Scientist: The target is a CHRD domain-containing protein from a Gemmatimonadota bacterium: MASRYFLGNLLVLAVLAAACGDDETGPSEERFASVLSGAGEVPAVATSASGSASLKLRGSTMDVTVSVSNLGGAFAVHIHGPATTGQEADPVVGLPIADGVTSGTLASVTGATATSLRGLTVMKGTVSFDSALVLIRKGLAYINVHTEANPDGEIRGHIGKSATSNPDPPGGGGY

The starting nanobody, numbered sequentially rather than by an antibody scheme, is: QVQLVESGGGLVQPGRSLRLSCAASGYSLSRFALAWYRQAPGKQRELVASITSGGDADYADSVKGRFTISRDNGKNTVYLQMNSLKPEDTAVYYCNVMWSRYWGQGTQVTVSS

Predicted complex (target, then binder):
Amino acid sequence: MASRYFLGNLLVLAVLAAACGDDETGPSEERFASVLSGAGEVPAVATSASGSASLKLRGSTMDVTVSVSNLGGAFAVHIHGPATTGQEADPVVGLPIADGVTSGTLASVTGATATSLRGLTVMKGTVSFDSALVLIRKGLAYINVHTEANPDGEIRGHIGKSATSNPDPPGGGGY
Amino acid sequence: QVQLVESGGGLVQPGRSLRLSCAASGYSLSRFALAWYRQAPGKQRELVASITSGGDADYADSVKGRFTISRDNGKNTVYLQMNSLKPEDTAVYYCNVMWSRYWGQGTQVTVSS
């Protein structure tokens, strides 16, 4: 409890001694988040739909969850790259999506690897999956949700590194 | 709603060629990556070839050098040129847009003497 609100911020704890049972550092796990909106599209899309994504990378393993609100007609959710904000790129990973979801979890995949994709699709098997992990780590990937009303994408968000929290507060508040 | 229609399959002898087409309606393909998959009886569907919106193509090892994926954005169509066909290329071939849940009905390719 207290460590999250008053002390837990310290990445540094990243300086801790090495092998002393420092479980808090799971240094192999990297967390990422994305805030999806019509304003993130290129060009921007007027929509009341919104979404968020949470990604965890551990070595060559990826978990990803995408949630939406007020979204209709989704037919594809992808990770795209290489691109920065304002650029467009082809998809490199397709996510399996739930039918009929307009609010709630649209896609959720746990434990995906290049050899066990867990329902993800990739352009070229192992090469494309591993390339997608590199793009995410370099900040060169985004999530896009394609709908029947907006086939080029209705809501989009860049994927950025997340410290230890939910993507809700992107700014850290004055730190 | 997006619809995809594959055509151009058929029965051919080994060593011959076929050209598959996939036409889309409901929206323009020009900004999407496109792919061809195939599924042989009793087997899982496998990726055969893909092409980015910018025209960069990639292929499964089993077809590299024999198959060519291409796109004609003016006709809203993606193609698969299949040369030097072998019996193991026998399958239903499907096109897919941006790895979406939308698939066409497929077109049968049978390579047999």

How does it sit?

Colleague: It has no reliable placement on the target. Every structure and effect on binding here is computed, not measured.

Scientist: Is the nanobody's W99M plus R101I, in CDR3, a gain-of-binding mutant?

Colleague: Yes, a predicted gain. The binder now settles, with M99 against target H78, V93, G94 and T121 through M123. I101 touches target F75 and I97, and its backbone hydrogen-bonds to F75's. Flexible methionine and uncharged isoleucine plausibly suit this largely nonpolar surface. Both enter the parent sequence.

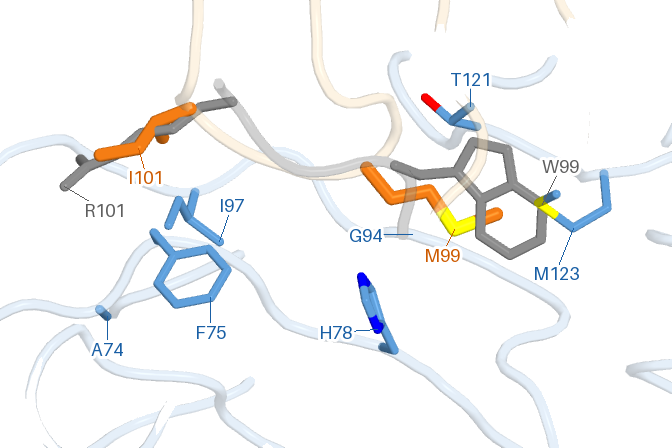
W99M and R101I near target F75, H78 and M123, with old side chains gray, new ones orange and target residues blue. In every panel, a dashed line is a polar contact in that particular model; the description keeps to bonds found in a majority of the models.

Scientist: Is Y27T with S100L a downgrade from the parent sequence?

Colleague: Yes, a large predicted downgrade, with no dependable pose. In the parent, CDR1's Y27 rests on target P151 and hydrogen-bonds to D152, while S100 touches F75. Threonine may lack reach, or leucine may crowd.

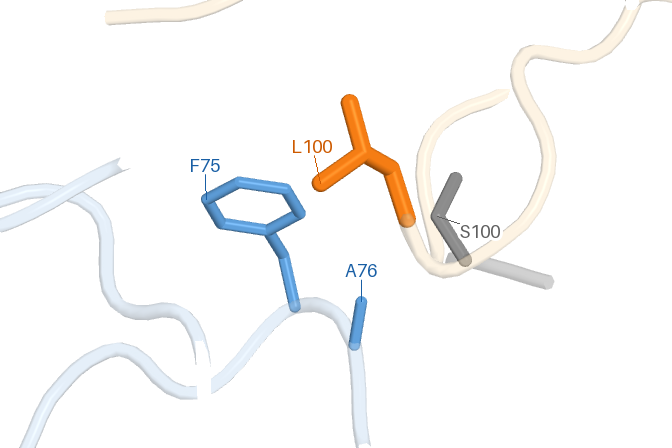
S100L overlaid on the earlier pose, near target F75 and A76.

Scientist: Characterise the outcome of D58N with M98F.

Colleague: Greatly improved predicted binding, and both are kept. In CDR2, N58 meets target K124, where aspartate had no steady contact. M98 touched target T121; in a shifted pose, F98 lies against H78, P91 and H146, good partners for a ring, and its backbone hydrogen-bonds to H78. Framework Y37 and Q44 gain hydrogen bonds to the target's V122 and L117 backbones. Neither swap can take sole credit.

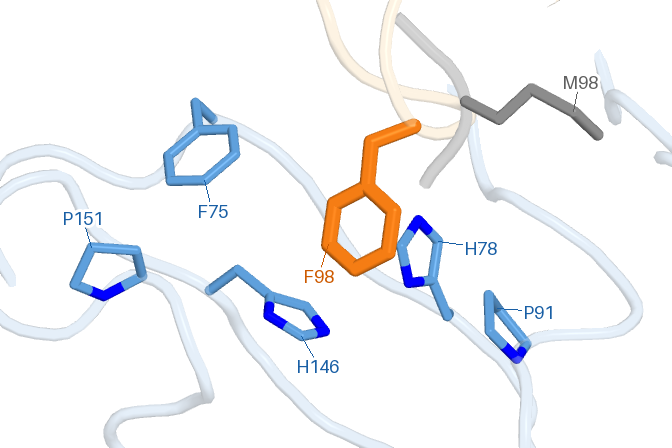
M98F near target H78, P91 and H146, with the old binder overlaid on the new pose.

Scientist: Good or bad for binding: Y27H with F98I?

Colleague: Very bad, by prediction. Y27 only grazed the target, and H27 reaches P151. But I98 trades target H78, P91 and H146 for M123, and both framework hydrogen bonds vanish. Isoleucine may be a poor substitute for a flat ring.

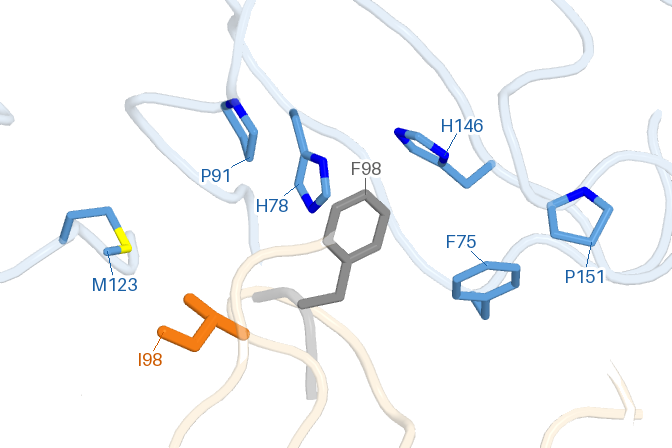
F98I near target H78, P91, M123 and H146.

Scientist: Does F32L with S100V gain binding?

Colleague: No, it is predicted to lose binding. The pose shifts and the framework bonds go. V100 still touches target F75, but CDR1's residue 32 leaves that ring for charged D152, probably a poorer partner for a nonpolar side chain.

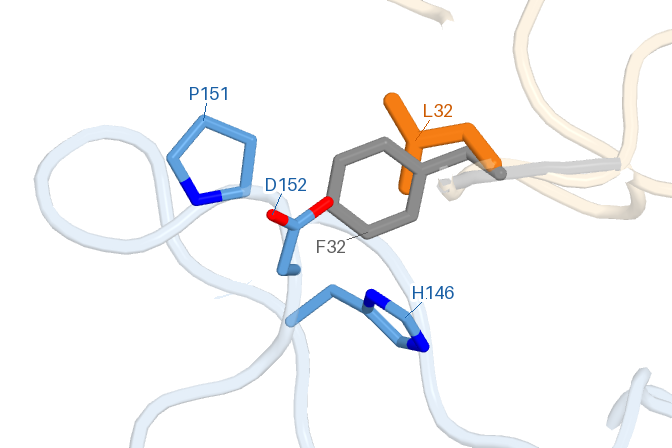
F32L near target H146, P151 and D152, with the old binder overlaid on the new pose.

Scientist: Should F98S with M99N count as a downgrade?

Colleague: Yes, a severe one in the model, without a credible pose. F98 and M99 covered target H78, P91 and much of the neighbouring strands. Short polar side chains presumably cannot replace that packing.

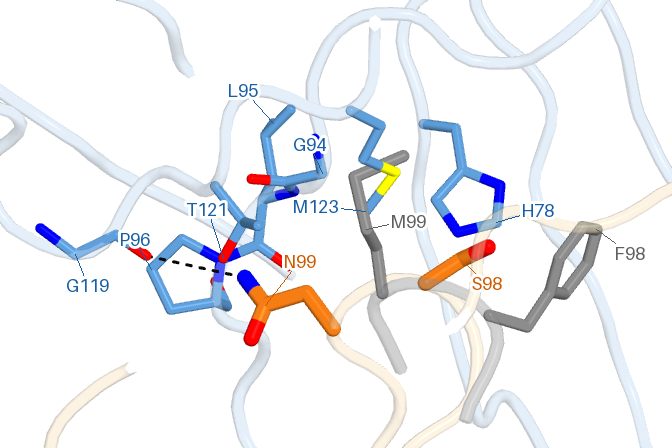
F98S and M99N near target H78, G94, T121 and M123.

Scientist: How would you characterise Y27S with S100V?

Colleague: Predicted binding is badly impaired, and the placement becomes uncertain. Y27 only brushed target F75 and E148, and valine at 100 could touch F75 in another mutant, so the contacts leave this unexplained.

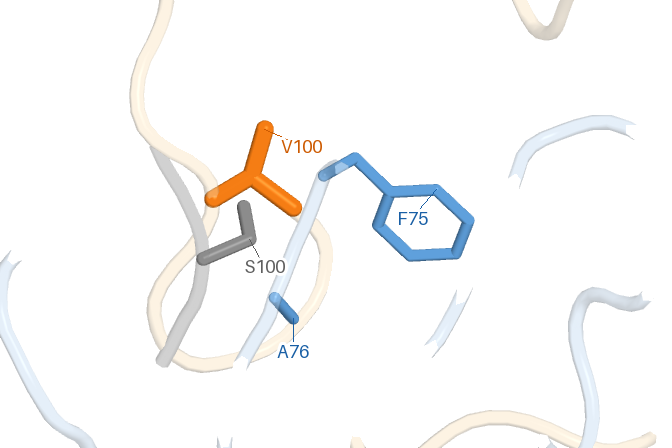
S100V near target F75 and A76.

Scientist: Is I101L good or bad?

Colleague: Very bad, as modelled. Leucine keeps the backbone bond and the packing on target F75 and I97, even adding D99, yet the pose shifts and the framework bonds disappear. Isoleucine's branching near the backbone favors extended strands, which may help it pair with F75.

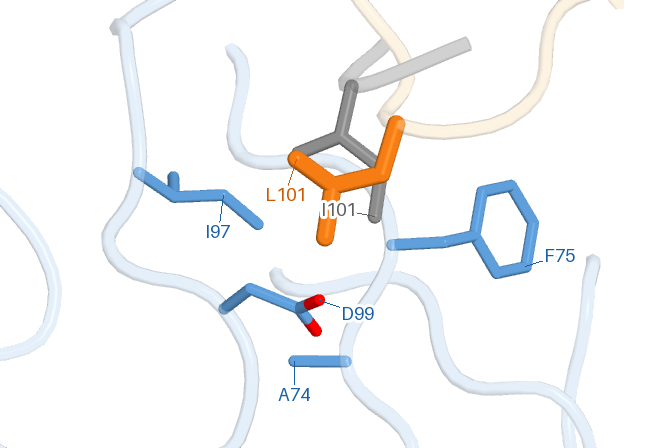
I101L near target F75, I97 and D99.

Scientist: Is Y102I, in CDR3, a gain-of-binding swap?

Colleague: Yes, a computed gain, and it joins the parent sequence. Isoleucine retains tyrosine's contact with target F75 but gives up its hydrogen bond to E148. As the pose shifts, binder R31 forms a salt bridge with target E88, and Y27 meets P151. The framework bonds go, so they are evidently dispensable. I101L brings similar shifts, so these contacts alone don't explain the gain.

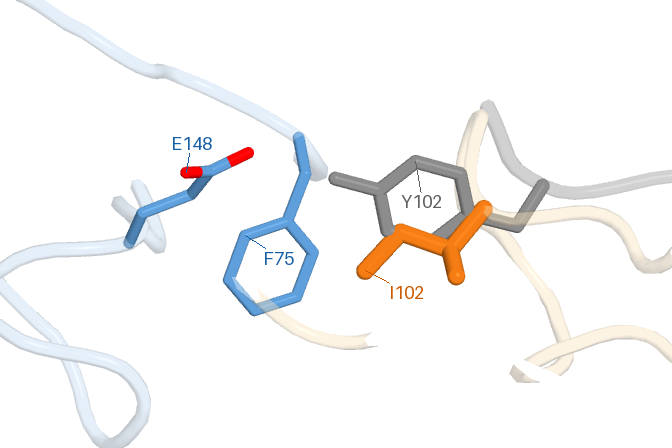
Y102I near target F75 and E148.

Scientist: Is I101W with I102F a step down?

Colleague: Yes, a steep predicted drop, with no settled pose. Both isoleucines lay against target F75, and I101 also met I97 and D99. Two large rings may crowd the backbone pairing there.

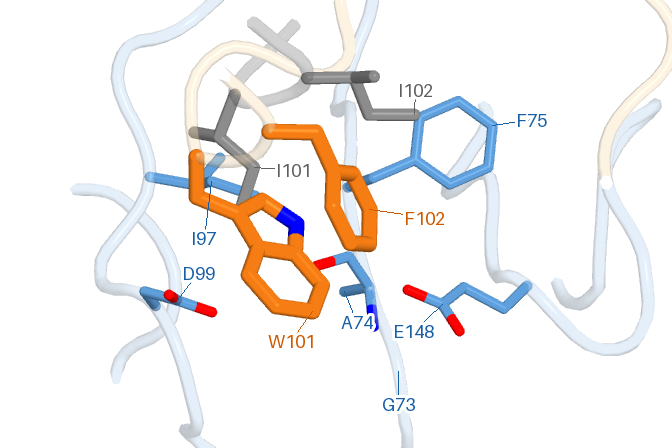
I101W and I102F overlaid on the earlier pose, near target F75, I97 and E148.

Scientist: Describe the outcome of F32Y with S100N.

Colleague: Sharply impaired predicted binding, again without a trustworthy placement. F32 nestled among target F75, H146 and P151, with S100 also on F75. The added hydroxyl or the larger amide may not fit.

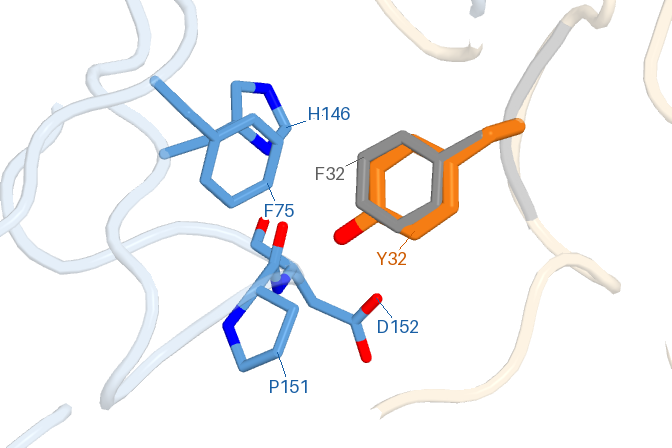
F32Y overlaid on the earlier pose, near target F75, H146 and P151.

Scientist: Good or bad: S53F with S100V?

Colleague: Very bad in the prediction, and no clear pose remains. CDR2's S53 only skimmed target D90, an unpromising neighbour for phenylalanine, while S100 sat on F75. Every mutant replacing S100 fares worse, though each carries a second swap.

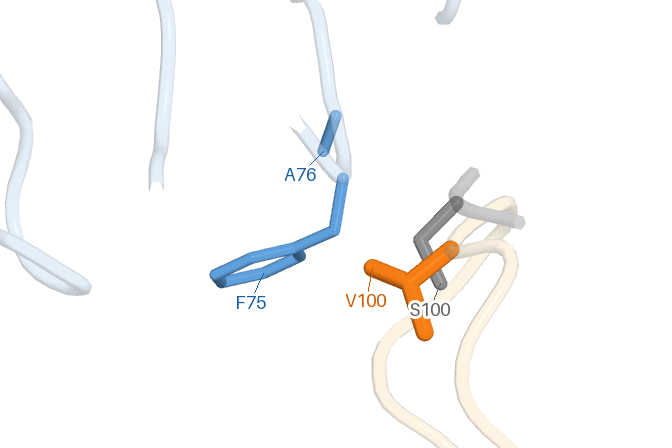
S100V beside target F75 and A76.

Scientist: Does F98Y gain binding?

Colleague: No, predicted binding is about the same, so F98 stays. In the current pose, either ring rests on target T121 and M123. Tyrosine adds a hydrogen bond to V122's backbone, which may only repay the cost of taking its hydroxyl out of water.

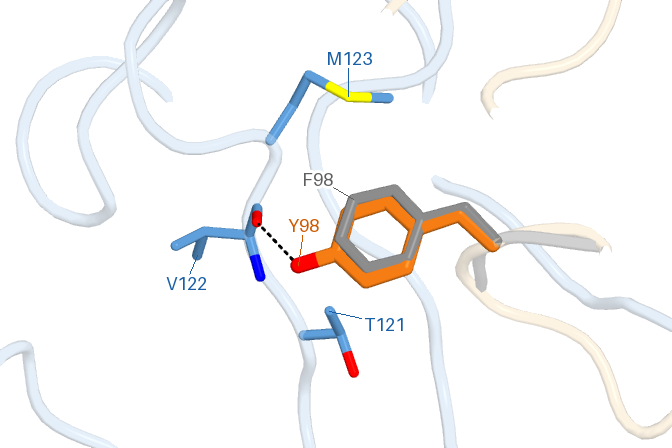
F98Y near target T121, V122 and M123.

Scientist: Is N58R a downgrade from the parent?

Colleague: Yes, a predicted downgrade. Both side chains touch target K124, but arginine puts a positive charge beside that lysine, so repulsion is the likely cause.

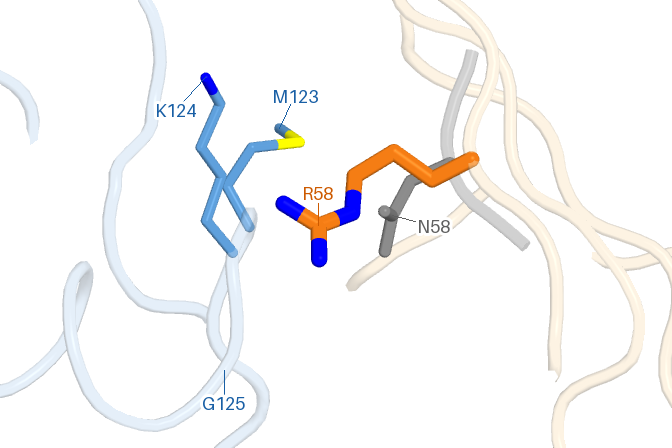
N58R near target M123, K124 and G125.

Scientist: Characterise F32V with M99I.

Colleague: Heavily impaired binding is expected. V32 loses target F75, H146 and P151, only brushing D152. I99 keeps just G94 and T121 from methionine's broad footprint and loses the backbone bond to H78. New contacts with target D90 and P91 apparently cannot make up for the shorter side chains.

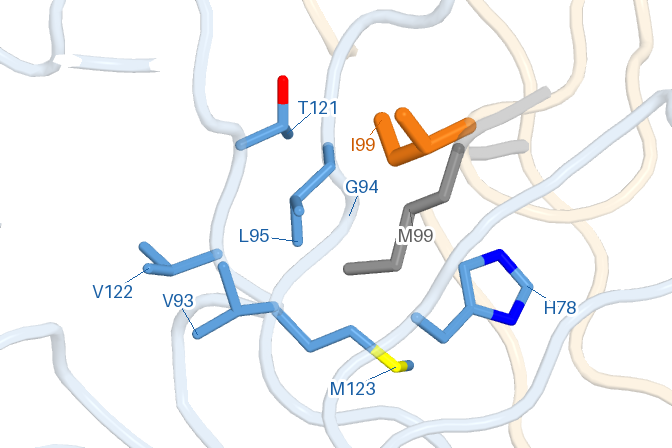
M99I near target H78, G94, T121 and M123.

Scientist: Good or bad: F32L with N58R?

Colleague: Bad, by prediction. L32 leaves target F75 and H146 and hardly reaches P151, while R58 stays against K124. Binder S53 gains a hydrogen bond to target D90, seemingly too little to compensate. N58R is unfavorable alone, so leucine's share is unclear.

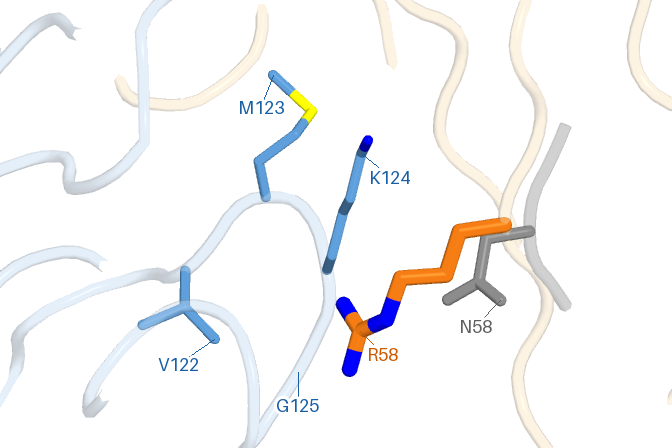
N58R beside target V122 through G125.

Scientist: Which design comes out best?

Colleague: The one carrying D58N, M98F, W99M, R101I and Y102I. It has a confidently modelled interface and far better predicted binding than the start: QVQLVESGGGLVQPGRSLRLSCAASGYSLSRFALAWYRQAPGKQRELVASITSGGDANYADSVKGRFTISRDNGKNTVYLQMNSLKPEDTAVYYCNVFMSIIWGQGTQVTVSS

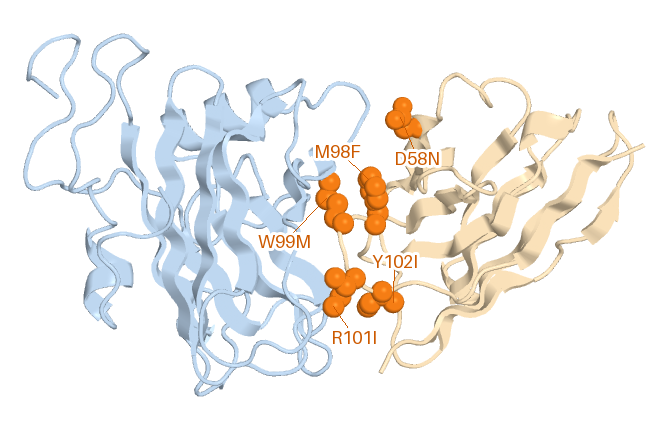
The final complex, target pale blue and binder pale orange, with side chains that differ from the start as orange spheres.

Scientist: So what does this target want?

Colleague: The predictions favor a largely nonpolar CDR3 whose backbone hydrogen-bonds to target H78 and F75. On the binder, that means phenylalanine or tyrosine at 98 against target T121 and M123, long, flexible methionine at 99, and isoleucines at 101 and 102 against F75. Small serine looks safest at 100.

Around that core, they favor Y27 and F32 against target F75 and P151, and neutral N58 beside K124. Binder R31 forms salt bridges with target E88 and D152, though no swap tests it.

They disfavor leucine at 101 and positive charge at 58. On evidence from paired swaps only, they also disfavor replacing Y27 or F32, enlarging 100, putting short polar or branched side chains at 98 and 99, and placing bulky rings at both 101 and 102.